Design review of a minibinder against a fimbrial adhesion domain

The target was a fimbrial-type adhesion domain-containing protein from Gammaproteobacteria.

Target sequence: MKKAIVASVLLAVFSGASYAENSATPAATDQGHGVIKFIGAIVDAPCSIAPESVDQTINMGQISNSVLEHQGEGPLRPFDIHLEGCSLDTAKTAAITFNGIPDDTEKKHLAINGFAKGAAIAMISQLDGSEVVLGTPTKAATLVEGDNHLKFGAKLVSNIKAGDGGKAIPGEFSATTDFIMTYQ

Starting binder sequence: MSEKELIEKVKEYLGKAFEGRELKFEYDPEKREMEVFLKKKGEWELVAIIKFDKDGEIIPDGTEMYPVNLND

Computed backbone of the complex, before any changes:
């Protein structure tokens, strides 16, 4: 008579806890099924931005702290902003403004997060070889119909002042910049 | 932190991207998001959504920027 009550309580406990927190447990009822999600945006702009440029991660590699000594710099890692399907009907040029948390007062270096210390990220426009200044539009590139590539590079730069005996502190780091496309 | 202080942080963050243009700011304290609008031909166009942490600092990862044709 009492055995059924104990079994019911144990089943309810397992069901509630497992299904609320563990999507893998509901996968036992969905075995052999999957979900495909399509995401994107429709924008009022003369160009589309390719998906690989909208949200990209640049692997900076493993940079020896000895490379950063004496105001040193890491290797330049290329990246681009790929503009697709550009129409020149309403605009002829594109400029990009990179934003982020600056590491310096001139806003030429992007601050890093993580355990690593003694470095920041500098970005270079390959259009004119200039340093990217956070919050300042780049030199405008002349667009062509269809595909356009705005080419850049990123590198670690030392922020350890000259004459200091300090070394960069090893560790993982990350940094984020966002960007605004402006067309004219 | 006041809405006015947050607006000033956003203006500094956006820098010169919209220099010389009229902007409007709308803050949602529950989401900690600020919508930024650019005035074009009497209409307001959404150009950014700025996300803040609990201390009022901008979170670049949570921020959205929209492309803008500066020609009317």
């Amino acid at each position: 008579m009492k055995k059924a009550i104990v079994a019911s309580v144990l089943l309810a406990v397992f069901s509630g806890a497992s299904y609320a927190e563990n999507s893998a447990t509901p996968a036992a009822t969905d075995q052999g099924h999957g979900v495909i999600k399509f995401i994107g945006a429709i924008v009022d702009a003369p160009c589309s931005i390719a998906p690989e440029s909208v949200d990209q991660t640049i692997n900076m590699g493993q940079i020896s702290n000895s490379v950063l000594e004496h105001q040193g710099e890491g290797p330049l890692r290329p990246f681009d902003i790929h503009l697709e399907g550009c129409s020149l009907d309403t605009a002829k040029t594109a400029a990009i403004t990179f934003n982020g948390i600056p590491d310096d007062t001139e806003k030429k270096h992007l601050a890093i997060n993580g355990f690593a210390k003694g470095a920041a990220i500098a970005m270079i426009s390959q259009l004119d070889g200039s340093e990217v200044v956070l919050g300042t539009p780049t030199k405008a590139a002349t667009l062509v119909e269809g595909d356009n590539h705005l080419k850049f590079g990123a590198k670690l730069v030392s922020n350890i002042k000259a004459g200091d005996g300090g070394k960069a502190i090893p560790g993982e780091f990350s940094a984020t910049t966002d960007f605004i496309m402006t067309y004219q | 932190m006041s809405e006015k202080e947050l607006i000033e942080k956003v203006k500094e963050y956006l820098g010169k991207a919209f220099e010389g243009r009229e902007l409007k700011f709308e803050y949602d304290p529950e989401k900690r998001e600020m919508e930024v609008f650019l005035k074009k031909k009497g209409e307001w166009e959404l150009v950014a959504i700025i996300k803040f942490d609990k201390d009022g600092e901008i979170i670049p990862d949570g921020t959205e920027m929209y492309p803008v044709n500066l020609n009317d």

Nothing here was measured; every structure and binding outcome is a computed prediction.

Step 1 made Gly15Leu + Arg21Thr + Pro60Trp, all in binder loops. Gly15 and Arg21 had only grazed the target's Gly135 and Gln184, respectively, while Pro60 had rested against its Ile101 and Thr176. With these substitutions, binding was expected to fall far below that of the parent, the starting design. No reliable bound arrangement emerged, and the parent stayed. Replacing glycine and proline with bulky residues may have distorted the loops.

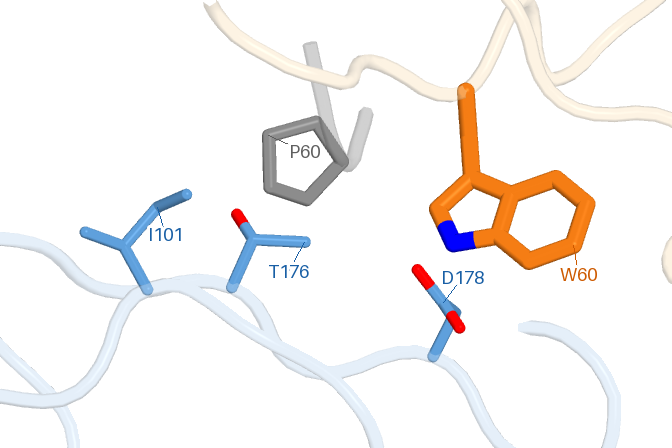
Pro60Trp is overlaid on the parent's pose near target Ile101, Thr176 and Asp178, with the old side chain gray, the new one orange and target residues blue. Each close-up shows one of several predicted models, with close polar atoms joined by dashes; a bond that most other predictions lack is treated as absent in the text.

Step 2 made Glu12Asn + Asn71Leu. Glu12, in the binder's first helix, had brushed target Lys107, and Asn71, in its tail, had hydrogen-bonded to the backbone of target Thr90 and lain against Gln184. Carrying both, the binder was predicted to interact far more weakly than the parent. It could not be placed with confidence and was dropped. Leucine has no side-chain hydrogen bond to offer, and asparagine no charge to attract a lysine, so either loss could have mattered.

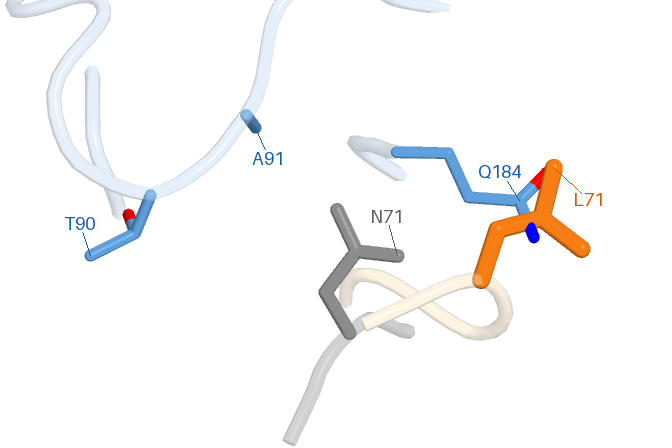
Asn71Leu is overlaid on the parent's pose beside target Thr90, Ala91 and Gln184.

Step 3 made Gly15Thr + Thr63Phe, at binder loop positions that had lightly touched target Gly135 and Asp178, respectively. This variant's predicted binding was much weaker than the parent's. The complex was again uncertain, and neither substitution was kept. Gly15 may permit a turn that larger residues resist, or the phenyl ring may have been a poor neighbor for the target's carboxylate.

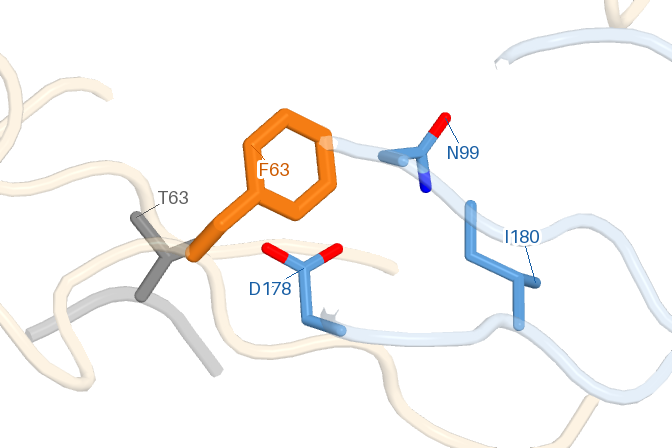
Thr63Phe is overlaid on the parent's pose near target Asn99, Asp178 and Ile180.

Step 4 made Phe18Tyr + Glu45Leu. The binder's loop residue Phe18 had packed against target Ile180, while Glu45, on its third strand, had no lasting contact. Introducing the pair was predicted to improve binding, and the variant became the parent. Tyr18 stayed on Ile180, and Leu45 settled against target Asp44. Elsewhere, binder Lys40 gained a salt bridge and Asn69 a backbone hydrogen bond to that same aspartate, and binder Ala17 reached Ile180. Removing a negative charge plausibly let the binder approach Asp44, although the tyrosine may also have contributed.

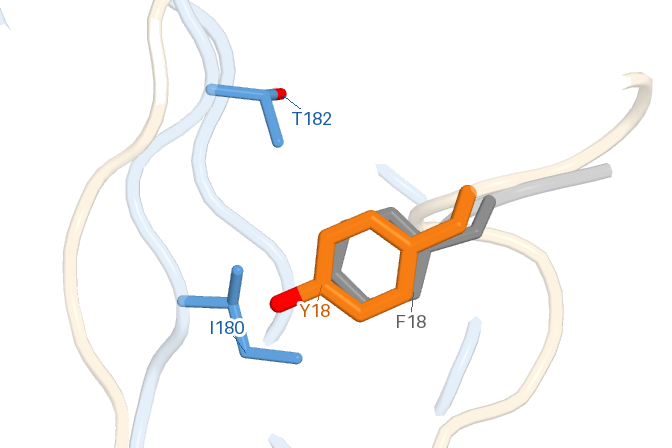
Phe18Tyr is shown with target Ile180 and Thr182.

Step 5 made Thr63Asn alone, where the binder's threonine had scarcely reached target Asp178. The prediction flagged a gain in affinity, and the substitution was carried forward. Asn63 now hydrogen-bonded to Asp178, probably because its amide extends farther than threonine's hydroxyl and is a good donor to a carboxylate.

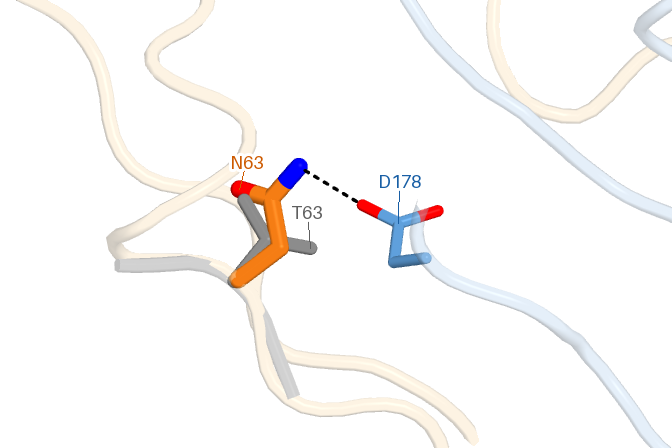
Thr63Asn is shown with target Asp178.

Step 6 made Lys16Arg + Met65Phe. The binder's loop residue Lys16 had shared a backbone hydrogen bond with target Gly135, and Met65, on its fourth strand, had lain across target Asp178, Phe179 and Ile180. With the parent as baseline, predicted affinity was about unchanged, and the pair was not adopted. Arg16 preserved the backbone bond, while Phe65 covered Asp178 and Ile180 but not Phe179. Both swaps apparently conserved the chemistry that mattered.

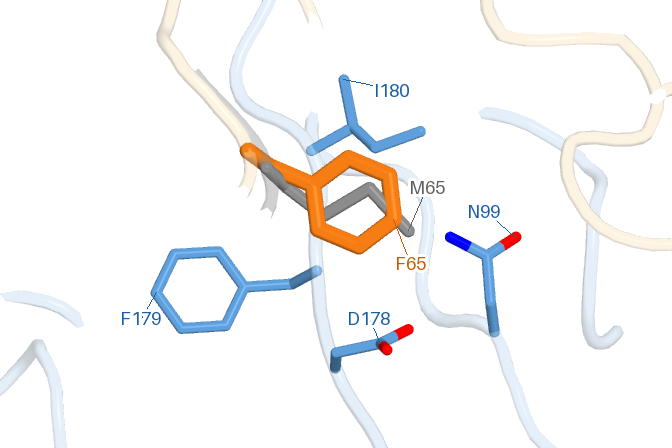
Met65Phe is shown against target Asn99, Asp178, Phe179 and Ile180.

Step 7 made Lys16Arg + Glu64Ile + Met65Phe, repeating that pair and adding a fourth-strand position where the binder's glutamate had no persistent target contact. Binding was expected to increase over the parent's, and all three were kept. Arg16 and Phe65 behaved as before, and Ile64 also stayed clear of the target. Comparison with step 6 pointed to Glu64Ile, at least alongside the other two, but contacts did not explain the gain. Isoleucine may have steadied the strand, or the lost charge may have eased repulsion from the target's acidic residues.

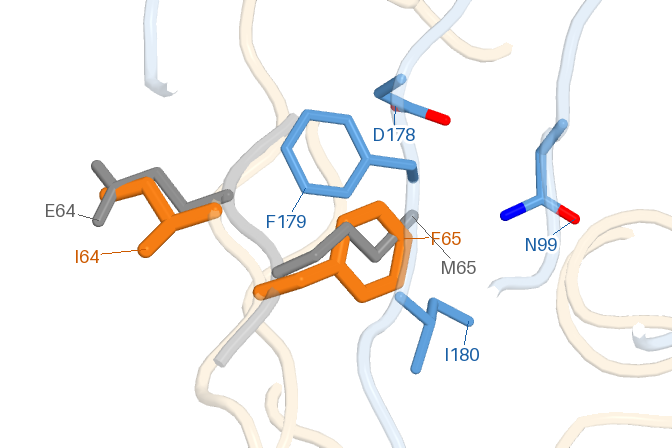
Met65Phe and Glu64Ile are shown near target Asn99, Asp178, Phe179 and Ile180.

Step 8 made Glu57Asn + Asp61Gly + Val68Ile, all in binder loops. Glu57 had no regular contact, Asp61 by then only skimmed target Thr176, and Val68 had formed backbone hydrogen bonds with target Met181 and Tyr183. Carrying these, the binder formed a stronger predicted interaction than the parent and replaced it. Asn57 remained out of contact, while the Gly61 backbone hydrogen-bonded to target Asp178. Ile68 kept both backbone bonds and added packing on target Asp44, though binder Pro67 lost touch with target Ala45. The new contacts and the removal of two more negative charges could each have helped.

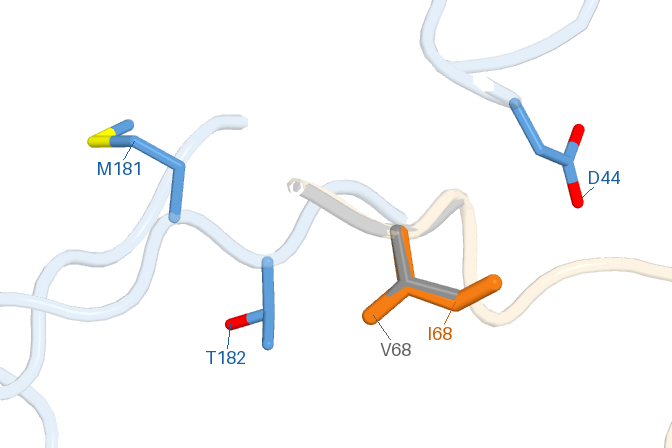
Val68Ile is shown with target Asp44, Met181 and Thr182.

Step 9 made Arg21Lys + Asn63Tyr + Phe65Asn. Binder Arg21 had glanced off target Gln184, Asn63 had hydrogen-bonded to target Asp178, and Phe65 had covered Asp178 and Ile180. This variant's computed binding was far weaker than the parent's. It yielded no trustworthy pose and was discarded. Exchanging the places of an amide and an aromatic ring probably mismatched both with the surface beneath them.

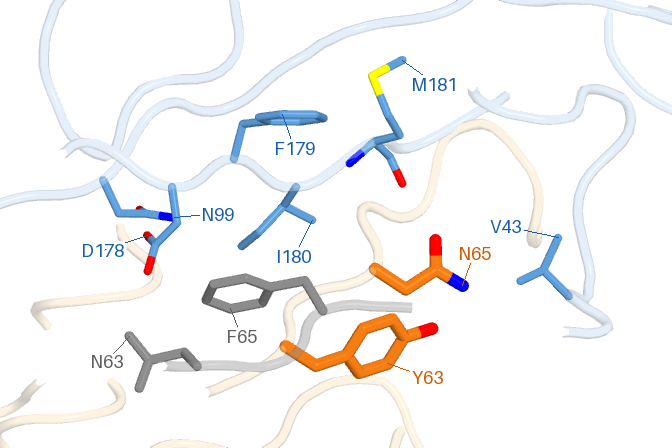
Phe65Asn and Asn63Tyr are overlaid on the parent's pose near target Val43, Asn99 and Asp178 through Met181.

Step 10 made Pro67Glu + Ile68Ser + Leu70Ala in the binder's tail. Pro67 had nestled against target Val43, Ile49 and Met181. Ile68 and Leu70 had paired with the target's backbone at Met181 and Tyr183, with Ile68 packing on Asp44 and Leu70 on Thr182 and Gln184. Introducing the three was predicted to weaken binding greatly, so the parent stood. Glu67 retained Ile49 and Met181 but lost Val43, and Ser68 and Ala70 kept only faint contacts, without the backbone bonds. Nonpolar side chains seemed to help hold the tail in place for that pairing.

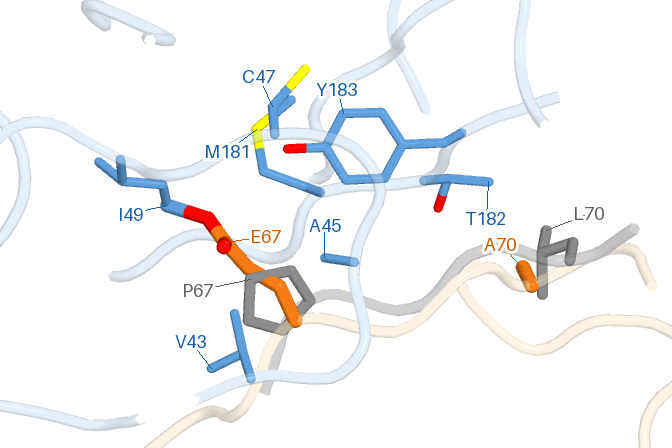
Pro67Glu and Leu70Ala are shown among target residues including Val43, Ile49, Met181, Thr182 and Tyr183.

Step 11 made Gly61Tyr + Leu70Gln. The binder's Gly61 backbone had bonded to target Asp178, and Leu70 had contacted target Thr182, Tyr183 and Gln184. The prediction flagged a large affinity loss, and the pair was set aside. Tyr61 leaned on target Thr176 without the Asp178 bond, while Gln70 kept Thr182 and the Tyr183 backbone bond but lost Gln184. Position 61 may need to be small to bring its backbone close, though the more polar residue at 70 could share the blame.

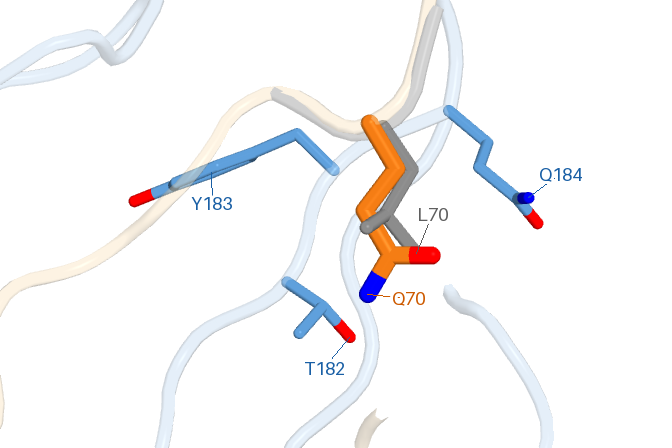
Leu70Gln is shown beside target Thr182, Tyr183 and Gln184.

Step 12 made Lys40Glu alone, on the binder's second strand, where the lysine had formed a salt bridge with target Asp44. Against the parent, this lowered predicted affinity sharply, and lysine was retained. Glu40 found no stable partner and the binder shifted, pulling its Ala17 off target Ile180 and its Pro67 off target Val43 and Met181. Turning attraction into repulsion at Asp44 appeared to disturb packing well beyond that site.

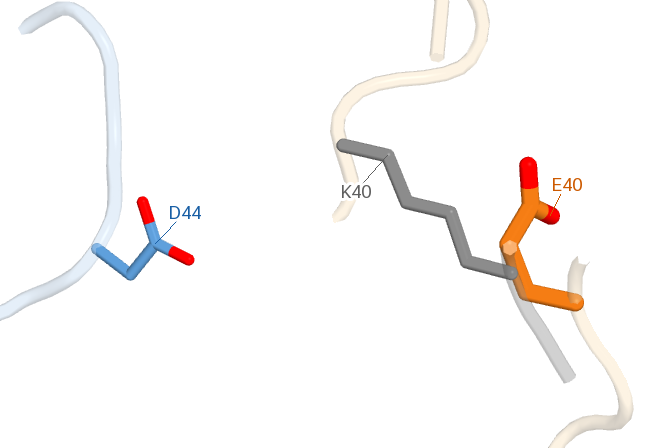
Lys40Glu is shown with target Asp44.

Step 13 made Arg16Asn + Asn63Asp. Besides its backbone bond to target Gly135, binder Arg16 by then hydrogen-bonded to target Thr136, while Asn63 bonded to target Asp178. Binding was expected to decrease relative to the parent, which remained in place. Asn16 kept only the backbone bond, and Asp63 put a negative charge beside Asp178. New packing of binder Pro67 on target Ala45 and binder Asn69 on target Asp44 apparently could not offset the lost bonds and likely repulsion.

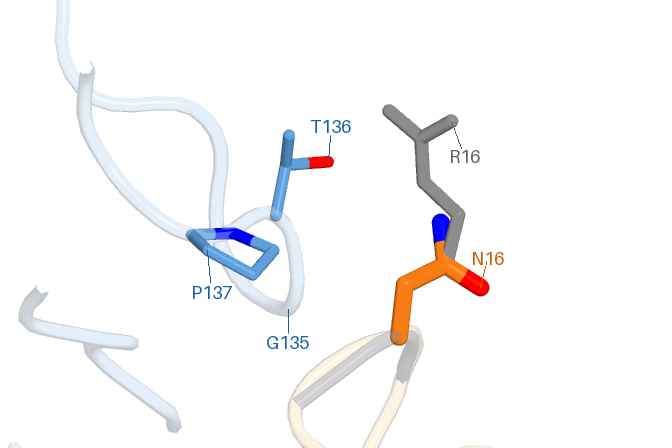
Arg16Asn is shown near target Gly135, Thr136 and Pro137.

Step 14 made Leu14Trp + Pro60Ala + Phe65Leu. Leu14, in the binder's first helix, had been in marginal contact with target Thr97, Asn99, Gly135 and Ile180. Pro60 had sat on target Ile101 and Thr176, and Phe65 on Asp178 and Ile180. Carrying the three, the binder was predicted to interact far more weakly than the parent, and they were abandoned. No dependable complex was available to explain why, but tryptophan may have crowded the interface while the smaller residues gave up packing.

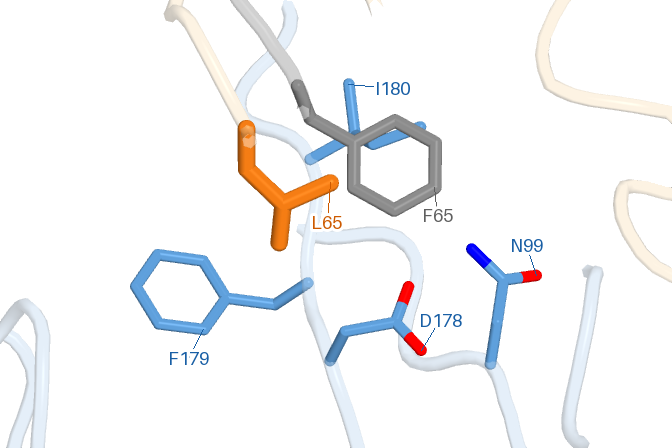
Phe65Leu is shown with target Asn99, Asp178, Phe179 and Ile180.

Step 15 made Arg16Tyr + Pro60Asn + Ile68Tyr. Binder Arg16 had engaged target Gly135 and Thr136, Pro60 had met Ile101 and Thr176, and Ile68 had contacted Asp44, Met181 and Tyr183. This variant's modelled binding was far below the parent's, and it was not kept. Its placement was uncertain, and with three separate contact sites altered, no single cause could be assigned.

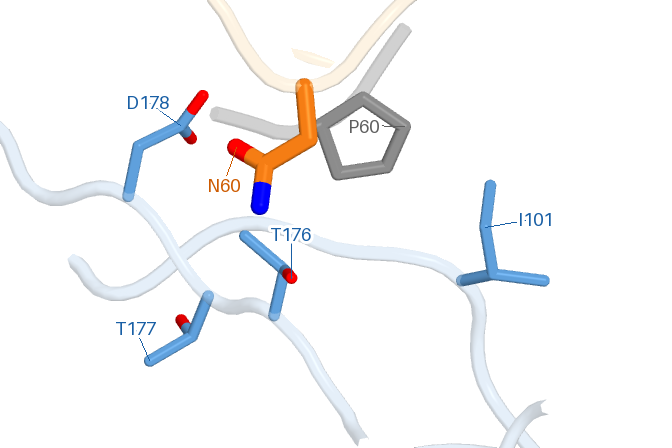
Pro60Asn is overlaid on the parent's pose near target Ile101, Thr176, Thr177 and Asp178.

Step 16 made Pro60Lys + Asn63Arg + Pro67Ala. The binder's Pro60 had packed on target Ile101 and Thr176, its Asn63 had bonded to Asp178, and its Pro67 had covered Val43, Ile49 and Met181. These substitutions were predicted to weaken binding greatly, leaving the parent unchanged. Arg63 formed a salt bridge with Asp178, but Lys60 merely brushed target Ile101 and Asn113, and Ala67 held only Met181. Binder Tyr13 lost its packing on target Gly100 and Asp178, and Gly61 lost its backbone bond. The salt bridge seemingly could not repay the loss of both prolines, or the long arginine itself displaced its neighbors.

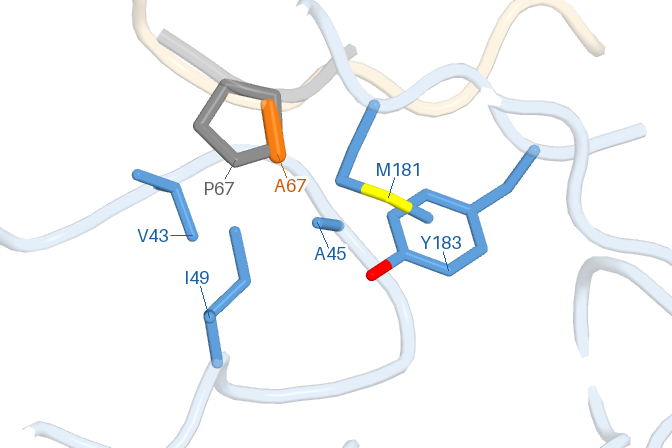
Pro67Ala is shown among target Val43, Ala45, Ile49, Met181 and Tyr183.

The best design came from step 8 and carried Lys16Arg + Phe18Tyr + Glu45Leu + Glu57Asn + Asp61Gly + Thr63Asn + Glu64Ile + Met65Phe + Val68Ile. Its interface was modelled with confidence, and its predicted binding was far stronger than the starting design's.

Final binder sequence: MSEKELIEKVKEYLGRAYEGRELKFEYDPEKREMEVFLKKKGEWLLVAIIKFDKDGNIIPGGNIFYPINLND

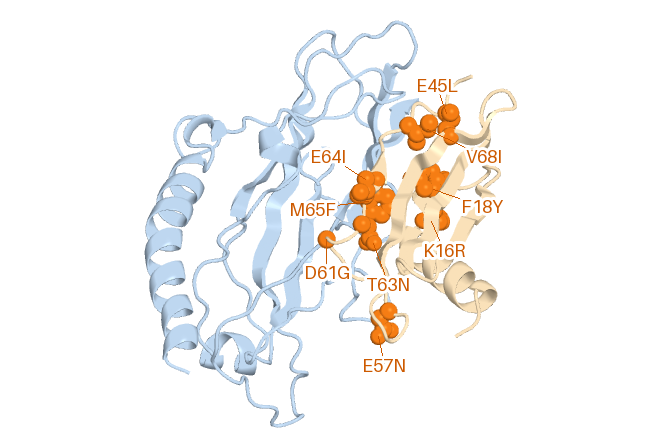
The whole final complex is shown with the target pale blue, the binder pale orange and side chains that differ from the start as orange spheres.

The predictions favored a binder that followed the target strand from Asp178 to Gln184 and complemented two aspartates. Target Asp44 was suited by a positive lysine at binder position 40, with nonpolar Leu45 and Ile68 alongside. Target Asp178 was suited by neutral hydrogen-bond donors, namely binder Asn63, the Gly61 backbone and Tyr13, which was never varied. Binder Ala17, Tyr18 and a large nonpolar residue at 65, methionine or phenylalanine, covered target Ile180. In the binder's tail, Pro67, Ile68 and Leu70 supplied packing around the backbone pairing with target Met181 and Tyr183, and Asn69 and Asn71 bonded to target Thr90. At the edges, binder Glu12 paired with target Lys107, and Arg16 with Gly135 and Thr136.

The predictions most clearly disfavored acidic side chains near the target's aspartates, and every adopted step but one removed an acidic residue from the binder. They also went against replacing binder Gly15, Pro60 or Pro67, putting an aromatic ring at 61 or 63, and making 65, 68 or 70 small or polar, although those cautions rested on combined substitutions.